Client: The target is the DOMON domain of the Arabidopsis thaliana cytochrome b561 and DOMON domain-containing protein At3g61750: NTFVLRYSENRDNVMTIIVSALYTTGWVGIGFSKEGRMVGSSAMIGWISKKGHAKIKQYYLQGTERDQVVPDQGELQLQKVPPVVALHGAMIYLAFQVKFAVRVPRRAVILAFS

The starting design is an 84-residue minibinder: MHIFLLFPGKGGDDSPKISEKPKDAEVKVLNEDSEAIRKEQLAVFDALIKSAPKEYRESLKAMRDSVKADKDADSGEPEVRVLN

Predicted starting complex, target first:
């Protein structure tokens, strides 16, 4: 199961992000942390509902448990272009644009936490 | 700022639970540092535009065009010329 993060950033520090994974994961998501820790992170998480509708929300992460993944309280500055969750082939894709106050350095990308 | 992938835990999608990275999961990061990576991002947008529900096509096109316009607009660095 390959998880792929594709991102680019323009001159206004707007990052365009595509995350993909095999659809068997149930949802796909990506987090943003100032301190390199999950607690206090903001995240975008997307999935396809049982009725086939795309669902995307911003979350604030207090931990890994369901009651610690808090909807609608994240701090990401989403752009006007609506985020997308879509299926293509065997993959689920999550795409969105986020503006940051400063450019995100390449070494700030952490592929996993544990 | 740190960016990290999230991995689904077991349970329903409407109340996410996060797990450790699975041992057999491969993670690949592709960023703007190379033209090949930008070309792949554009190709993914093109593919999604063809397959996604109509309601998302405008959003996907806008994101793709944003990535393409940045590439097309930035072919030069500011030039400093020494004048006679």
């Amino acid at each position: 199961n390959t998880f792929v993060l594709r991102y680019s950033e323009n001159r206004d520090n707007v990052m365009t992000i595509i995350v993909s994974a095999l659809y068997t994961t149930g949802w796909v998501g990506i987090g943003f942390s100032k301190e390199g820790r999950m607690v206090g992170s903001s995240a975008m998480i997307g999935w396809i509902s049982k009725k086939g509708h795309a669902k995307i929300k911003q979350y604030y992460l207090q931990g890994t448990e369901r009651d610690q993944v808090v909807p609608d309280q994240g701090e990401l500055q989403l752009q006007k272009v609506p985020p997308v969750v879509a299926l293509h082939g065997a993959m689920i894709y999550l795409a969105f644009q986020v503006k940051f106050a400063v450019r995100v350095p390449r070494r700030a990308v952490i592929l996993a936490f544990s | 700022m740190h960016i990290f992938l999230l991995f689904p835990g077991k349970g329903g999608d409407d109340s996410p639970k996060i797990s450790e990275k699975p041992k057999d999961a491969e993670v690949k990061v592709l960023n703007e540092d190379s033209e090949a990576i930008r070309k792949e991002q554009l190709a993914v947008f093109d593919a999604l535009i063809k397959s996604a529900p109509k309601e998302y096509r405008e959003s996907l096109k806008a994101m793709r065009d944003s990535v393409k316009a940045d590439k097309d607009a930035d072919s030069g660095e500011p030039e400093v010329r020494v004048l006679n």

Where does it sit?

Consultant: Its first strand pairs with target G29 to S33, and the following loop lies over target W27, I45 and V69. Its second strand runs along the target's N-terminal strand, while two helices cover target I18, V84, H88 and Y93. All structures and binding outcomes here are computed, not measured.

Client: Take L5Y/V44M/A52I. Binder L5, in the first strand, touches target V19, helical V44 meets target R6, I18 and Y93, and loop residue A52 grazes target A86. Is this mutant harmful or helpful to the complex?

Consultant: Neither; it's predicted to be roughly neutral, so the starting design stays. The tyrosine hydrogen-bonds to the backbone of target V4 and S20, while the other two keep their partners. Losses elsewhere may offset those bonds.

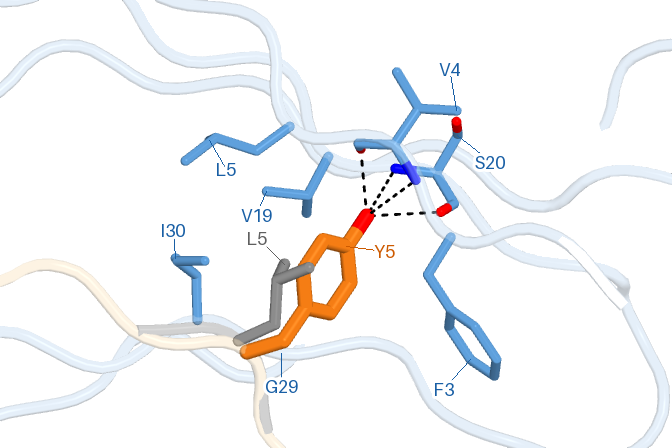
L5Y, with the old side chain gray, the new one orange, and target residues including V4, V19 and S20 blue. Throughout, dashed lines are the polar contacts of just the one model drawn; the text goes by what most predictions agree on, which may be fewer bonds.

Client: Binder H2 pairs with target S33, while loop residues K17 and D33 form salt bridges with target E65 and R106, respectively. Does H2Q/K17E/D33N leave affinity intact?

Consultant: Yes, predicted affinity is intact, though nothing carries forward. Binder Q2 keeps the backbone pairing, E17 bridges to target R66 but sits near the like-charged E65, and N33 loses its bridge. These trades may cancel out.

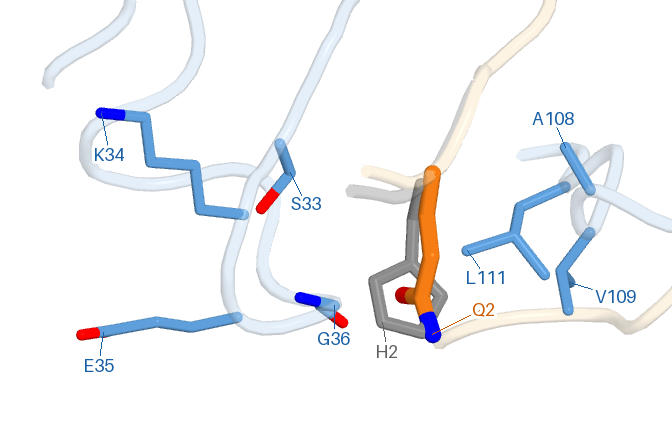
H2Q beside target S33, G36, V109 and L111.

Client: Binder L6 pairs with target G29 and touches its W27 and I45. Binder K17 bridges to target E65, and E26 pairs with target N1 and F3. Is L6P/K17F/E26D an upgrade over the best design so far?

Consultant: No, it's a predicted downgrade and is dropped. Binder D26 keeps its pairing, and F17 trades the bridge for hydrophobic contacts. Proline has no amide hydrogen and loses the bond to target G29, which plausibly weakens the strand, though that substitution isn't isolated.

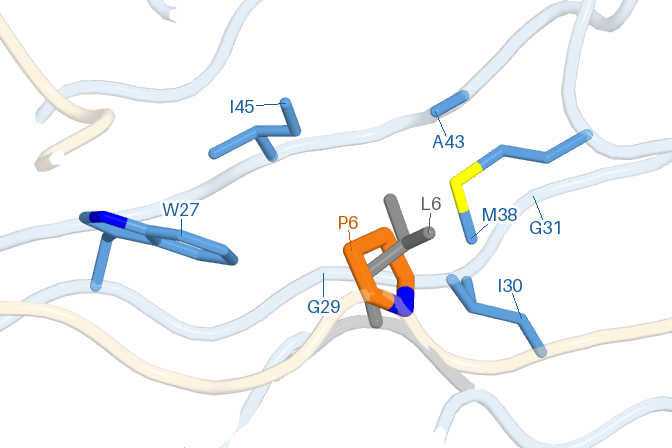
L6P beside target W27, G29, I30 and I45.

Client: In the binder's first helix, Q41 hydrogen-bonds to target S8 and T16, and A47 touches target H88. Loop residue D70 rests against target N10. Would Q41N/A47K/D70N likely compromise the binder's hold?

Consultant: Unlikely; the hold is predicted to tighten, making this the best design so far. Binder N41 hydrogen-bonds to target R6, K47 to target Y93, and N70 to the backbone of target E9. Binder E40 also gains a bridge to target R6. Better polar pairing may explain it, but the three substitutions share the credit.

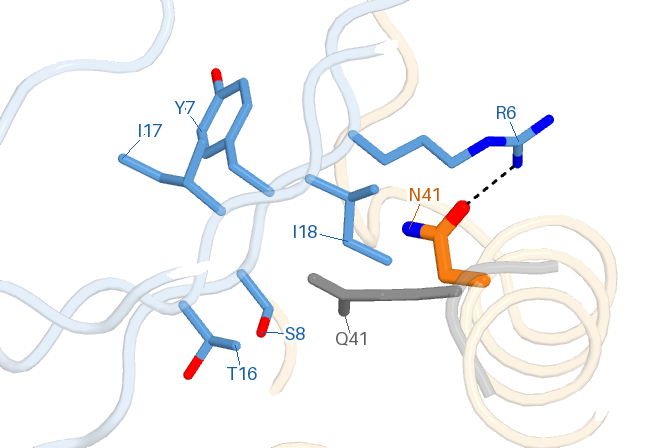
Q41N beside target R6, S8, T16 and I18.

Client: Binder I3 nestles against target M15, I30 and F32, loop residue F7 against target F3, and helical F45 against target T16 and I18. Is I3L/F7V/F45W harmful or helpful?

Consultant: Neither; the modelled effect is about neutral, and it isn't kept. Binder L3 still meets target I30 and F32, V7 retains target F3, and W45 adds target I17 and A95. These hydrophobic spots seem to accept different shapes.

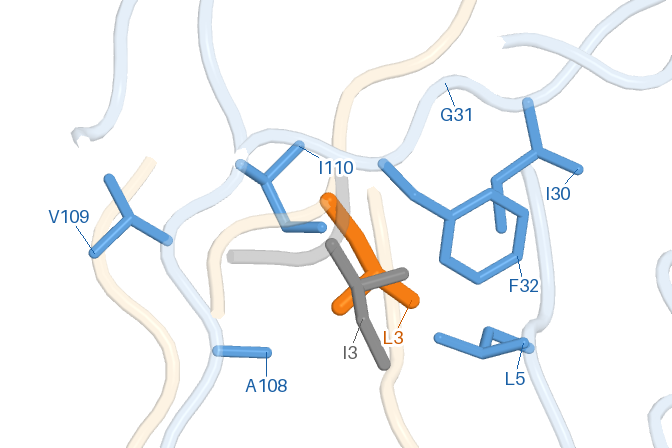
I3L beside target L5, I30, F32 and A108.

Client: Binder F4 pairs with target G31 and lies against its F32, S41 and L111. Binder N41 and K47 bond to target R6 and Y93. Does F4Y/N41E/K47A leave affinity intact?

Consultant: Yes, computed affinity holds, and the best design so far stands. Binder Y4 hydrogen-bonds to target S41, E41 switches to target S8, and A47 loses the bond to target Y93. So the earlier bonds at 41 and 47 may be dispensable, unless the new ones compensate.

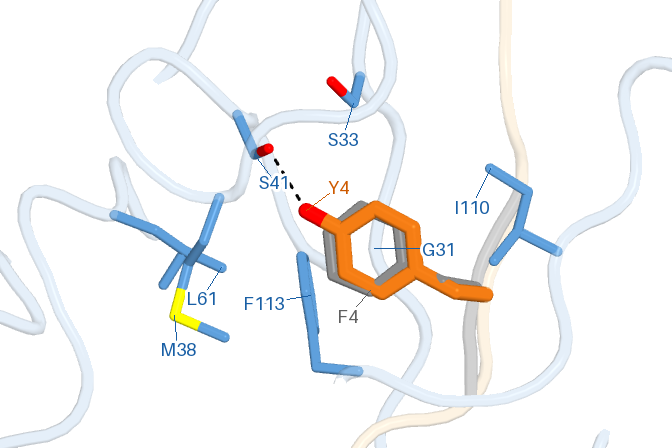
F4Y beside target G31, S41, I110 and F113.

Client: D74 and E79, in the binder's third strand, have no stable target partners. Is D74Q/E79F an upgrade?

Consultant: Yes, a slight predicted upgrade, and both carry forward. Binder F79 lies against target R107 and A108, while Q74 only brushes target R106. The added packing may help, as may new pairing between the binder's first strand and target L111.

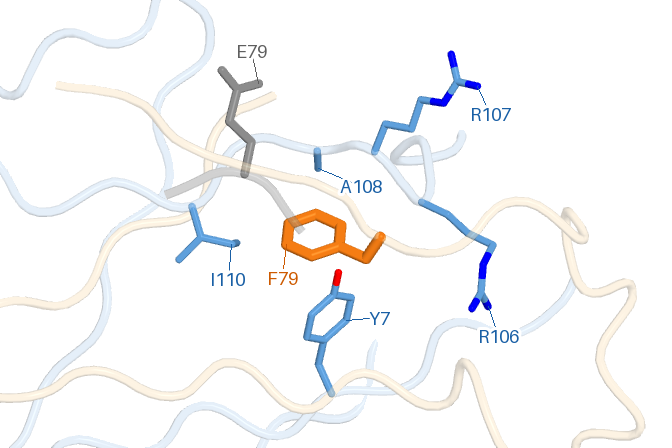
E79F, with the old binder laid onto the new pose, beside target R106, R107 and A108.

Client: Next is F4H/P16M/E40Q. Binder F4 sits by target G31, loop residue P16 touches target W27, I45, Y59 and V69, and helical E40 bridges to target R6. Would this compromise the hold?

Consultant: Unlikely; the modelled hold stays about the same, so the design does too. Binder H4 hydrogen-bonds to target S33, M16 exchanges target Y59 for W47, and Q40 loses the bridge. Histidine's flat ring may stand in for phenylalanine's.

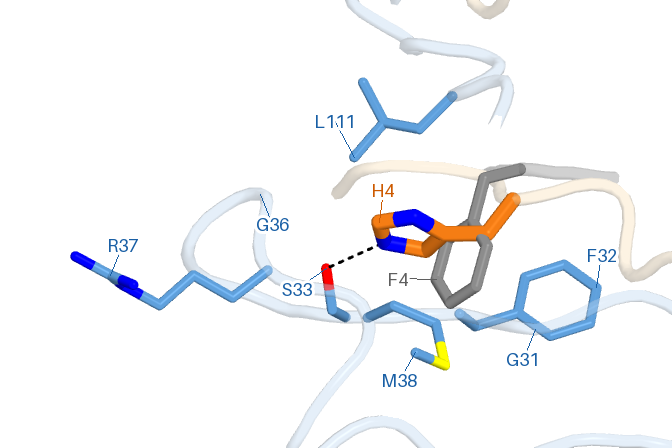
F4H beside target G31, S33, M38 and L111.

Client: Binder G12, in a loop, bonds through its backbone to target R66. Helical Y56 touches target A54 and V84, and third-strand P78 has no lasting contact. Is G12S/Y56K/P78I harmful or helpful?

Consultant: Helpful, by prediction; it becomes the best design so far. Binder S12 loses its contact, K56 bonds to the backbone of target V85, and I78 pairs with target L5 and packs against it. Replacing proline frees an amide for strand pairing, a plausible contributor alongside the lysine.

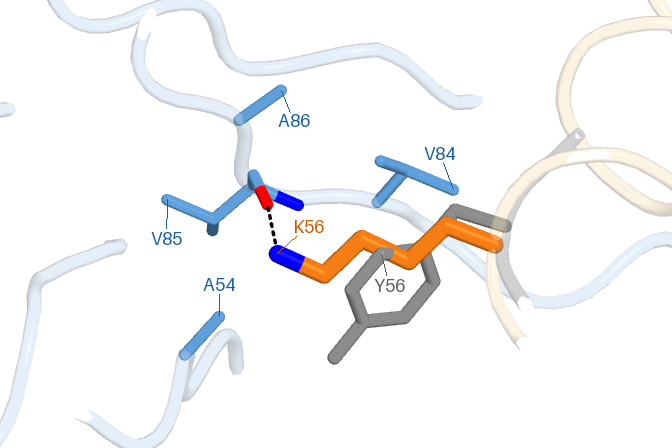
Y56K beside target A54, V84, V85 and A86.

Client: Binder F4 and L6 pair with target G31 and G29, and L6 also touches target W27. Does F4M/L6Y leave affinity intact?

Consultant: Yes, expected affinity is similar, and the mutant is set aside. Both pairings survive. Binder M4 gives up target S41, L61 and F113, while Y6 reaches those same residues, so one side chain may compensate for the other.

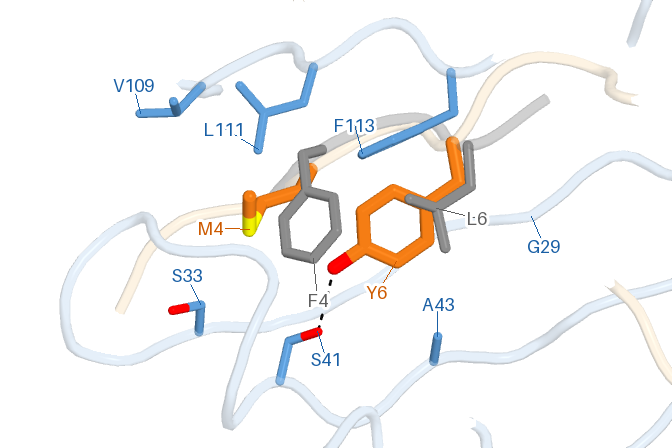
F4M/L6Y beside target G29, S41, L111 and F113.

Client: Binder M1 touches target F32 and F100, F4 pairs with target G31, and I78 with target L5. Is M1L/F4Y/I78P an upgrade?

Consultant: No, it's a computed downgrade and isn't kept. Binder L1 meets target F100 and V104, Y4 again bonds to target S41, and P78 loses its pairing. Since an earlier mutant tolerates F4Y, proline is the likeliest cause, though M1L may contribute.

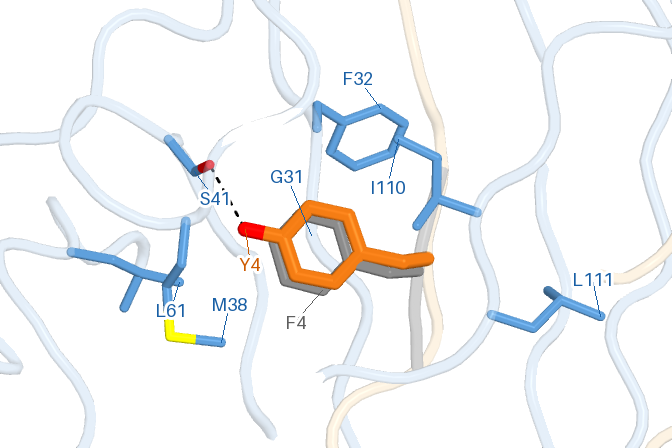
F4Y beside target G31, F32, S41 and L111.

Client: Binder S15, in a loop, touches target R66, Q74 bonds to target E9 and R103, and F79 now lies on target V4. Would S15G/Q74D/F79E compromise the hold?

Consultant: Unlikely; the predicted hold barely changes, and the best design so far stays. Binder G15 makes only glancing contact, and E79 still meets target V4. Binder D74 bridges to target R103 and R106 but approaches the like-charged E9. Apparently the earlier glutamine and phenylalanine aren't essential here.

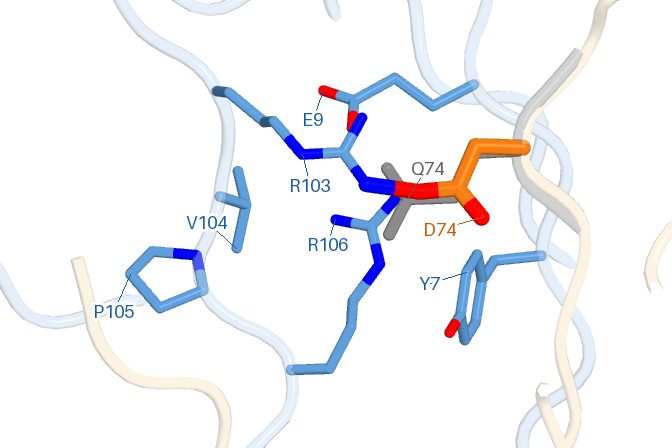
Q74D beside target E9, R103 and R106.

Client: Binder F4 has broad contacts, including target F32, M38, L111 and F113. Binder N70 touches target N10, and F79 target V4. Is F4I/N70S/F79L harmful or helpful?

Consultant: Harmful in the prediction, so it's discarded. Binder I4 keeps its backbone pairing but loses much of that packing, S70 scarcely reaches target N10, and L79 shifts to target T2. With tyrosine, histidine and methionine tolerated at 4, beta-branching may fit poorly there, but the other substitutions could matter too.

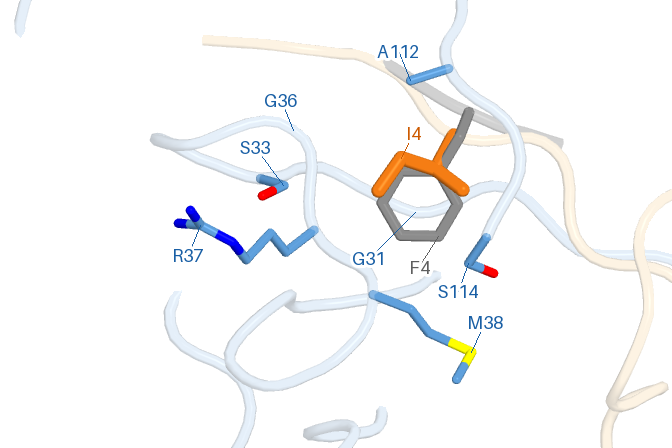
F4I beside target G31, S33, R37 and A112.

Client: Binder F7 pairs with target F113 and touches its F3, A112 and S114. Loop residue I18 contacts target W27, M38, L61, T64 and V69, and binder Q74 bonds to target E9 and R103. Does F7G/I18V/Q74D leave affinity intact?

Consultant: Predicted affinity actually increases, and all three carry forward. Binder G7 and V18 shed packing but keep their backbone bonds, G9 newly pairs with target W27, and D74 bridges to target R103 and R106. Smaller side chains may let the loop settle. Q74D also appears in a neutral mutant, so its bridges may not suffice.

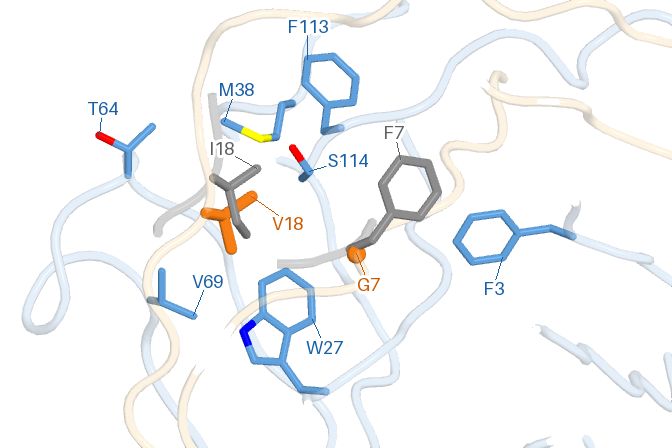
F7G/I18V beside target W27, M38, T64 and F113.

Client: Binder V18 touches target W27 and M38, N41 bonds to target R6, Y7 and S8, and I78 pairs with target L5. Is V18I/N41H/I78Y an upgrade?

Consultant: No, it's a predicted sideways move and isn't adopted. Binder I18 regains target L61 and V69, H41 replaces hydrogen bonds with packing, and Y78 keeps the strand pairing. That suggests the backbone at 78 matters more than the side chain's shape.

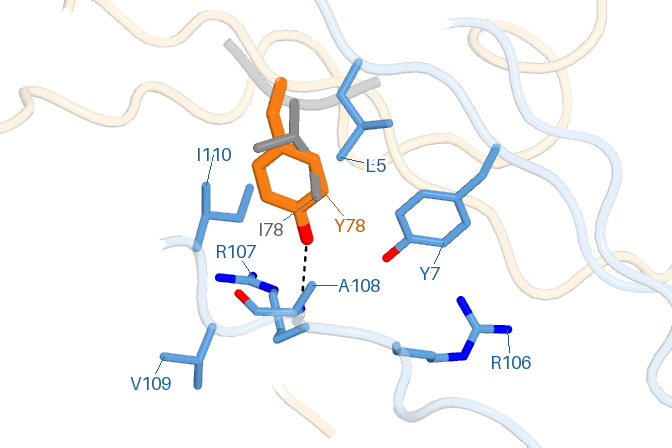
I78Y beside target L5, Y7, A108 and I110.

Client: Which design is best overall?

Consultant: The one carrying F7G/G12S/I18V/Q41N/A47K/Y56K/D70N/P78I/E79F, predicted to bind far better than the start, with a confidently modelled interface: MHIFLLGPGKGSDDSPKVSEKPKDAEVKVLNEDSEAIRKENLAVFDKLIKSAPKEKRESLKAMRDSVKANKDADSGEIFVRVLN

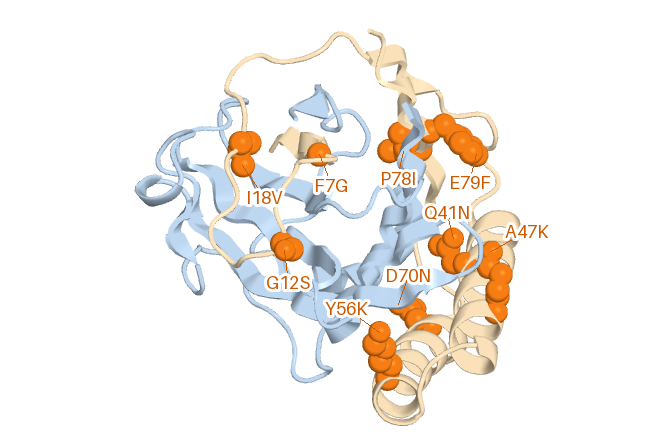
The final complex, with the target pale blue, the binder pale orange, and side chains that differ from the start as orange spheres.

Client: What does this target want from a binder?

Consultant: The predictions favor backbone pairing: the binder's first strand with target G29 to S33 and L111 to F113, and its third strand along target N1 to E9. They favor hydrophobic side chains at binder 3, 6 and 78, and a ring or flexible methionine at 4. Nonpolar residues at binder 44, 45, 48 and 63 cover the face around target I18, V84 and Y93.

Because the substitutions come in groups, finer preferences are tentative: glycine at binder 7, valine at 18, hydrogen-bonding side chains at 41, 47, 56 and 70, and aspartate at 74 facing target R103 and R106. The predictions argue against proline at binder 6 or 78, and possibly isoleucine at 4. Extra contacts alone often bring no predicted gain.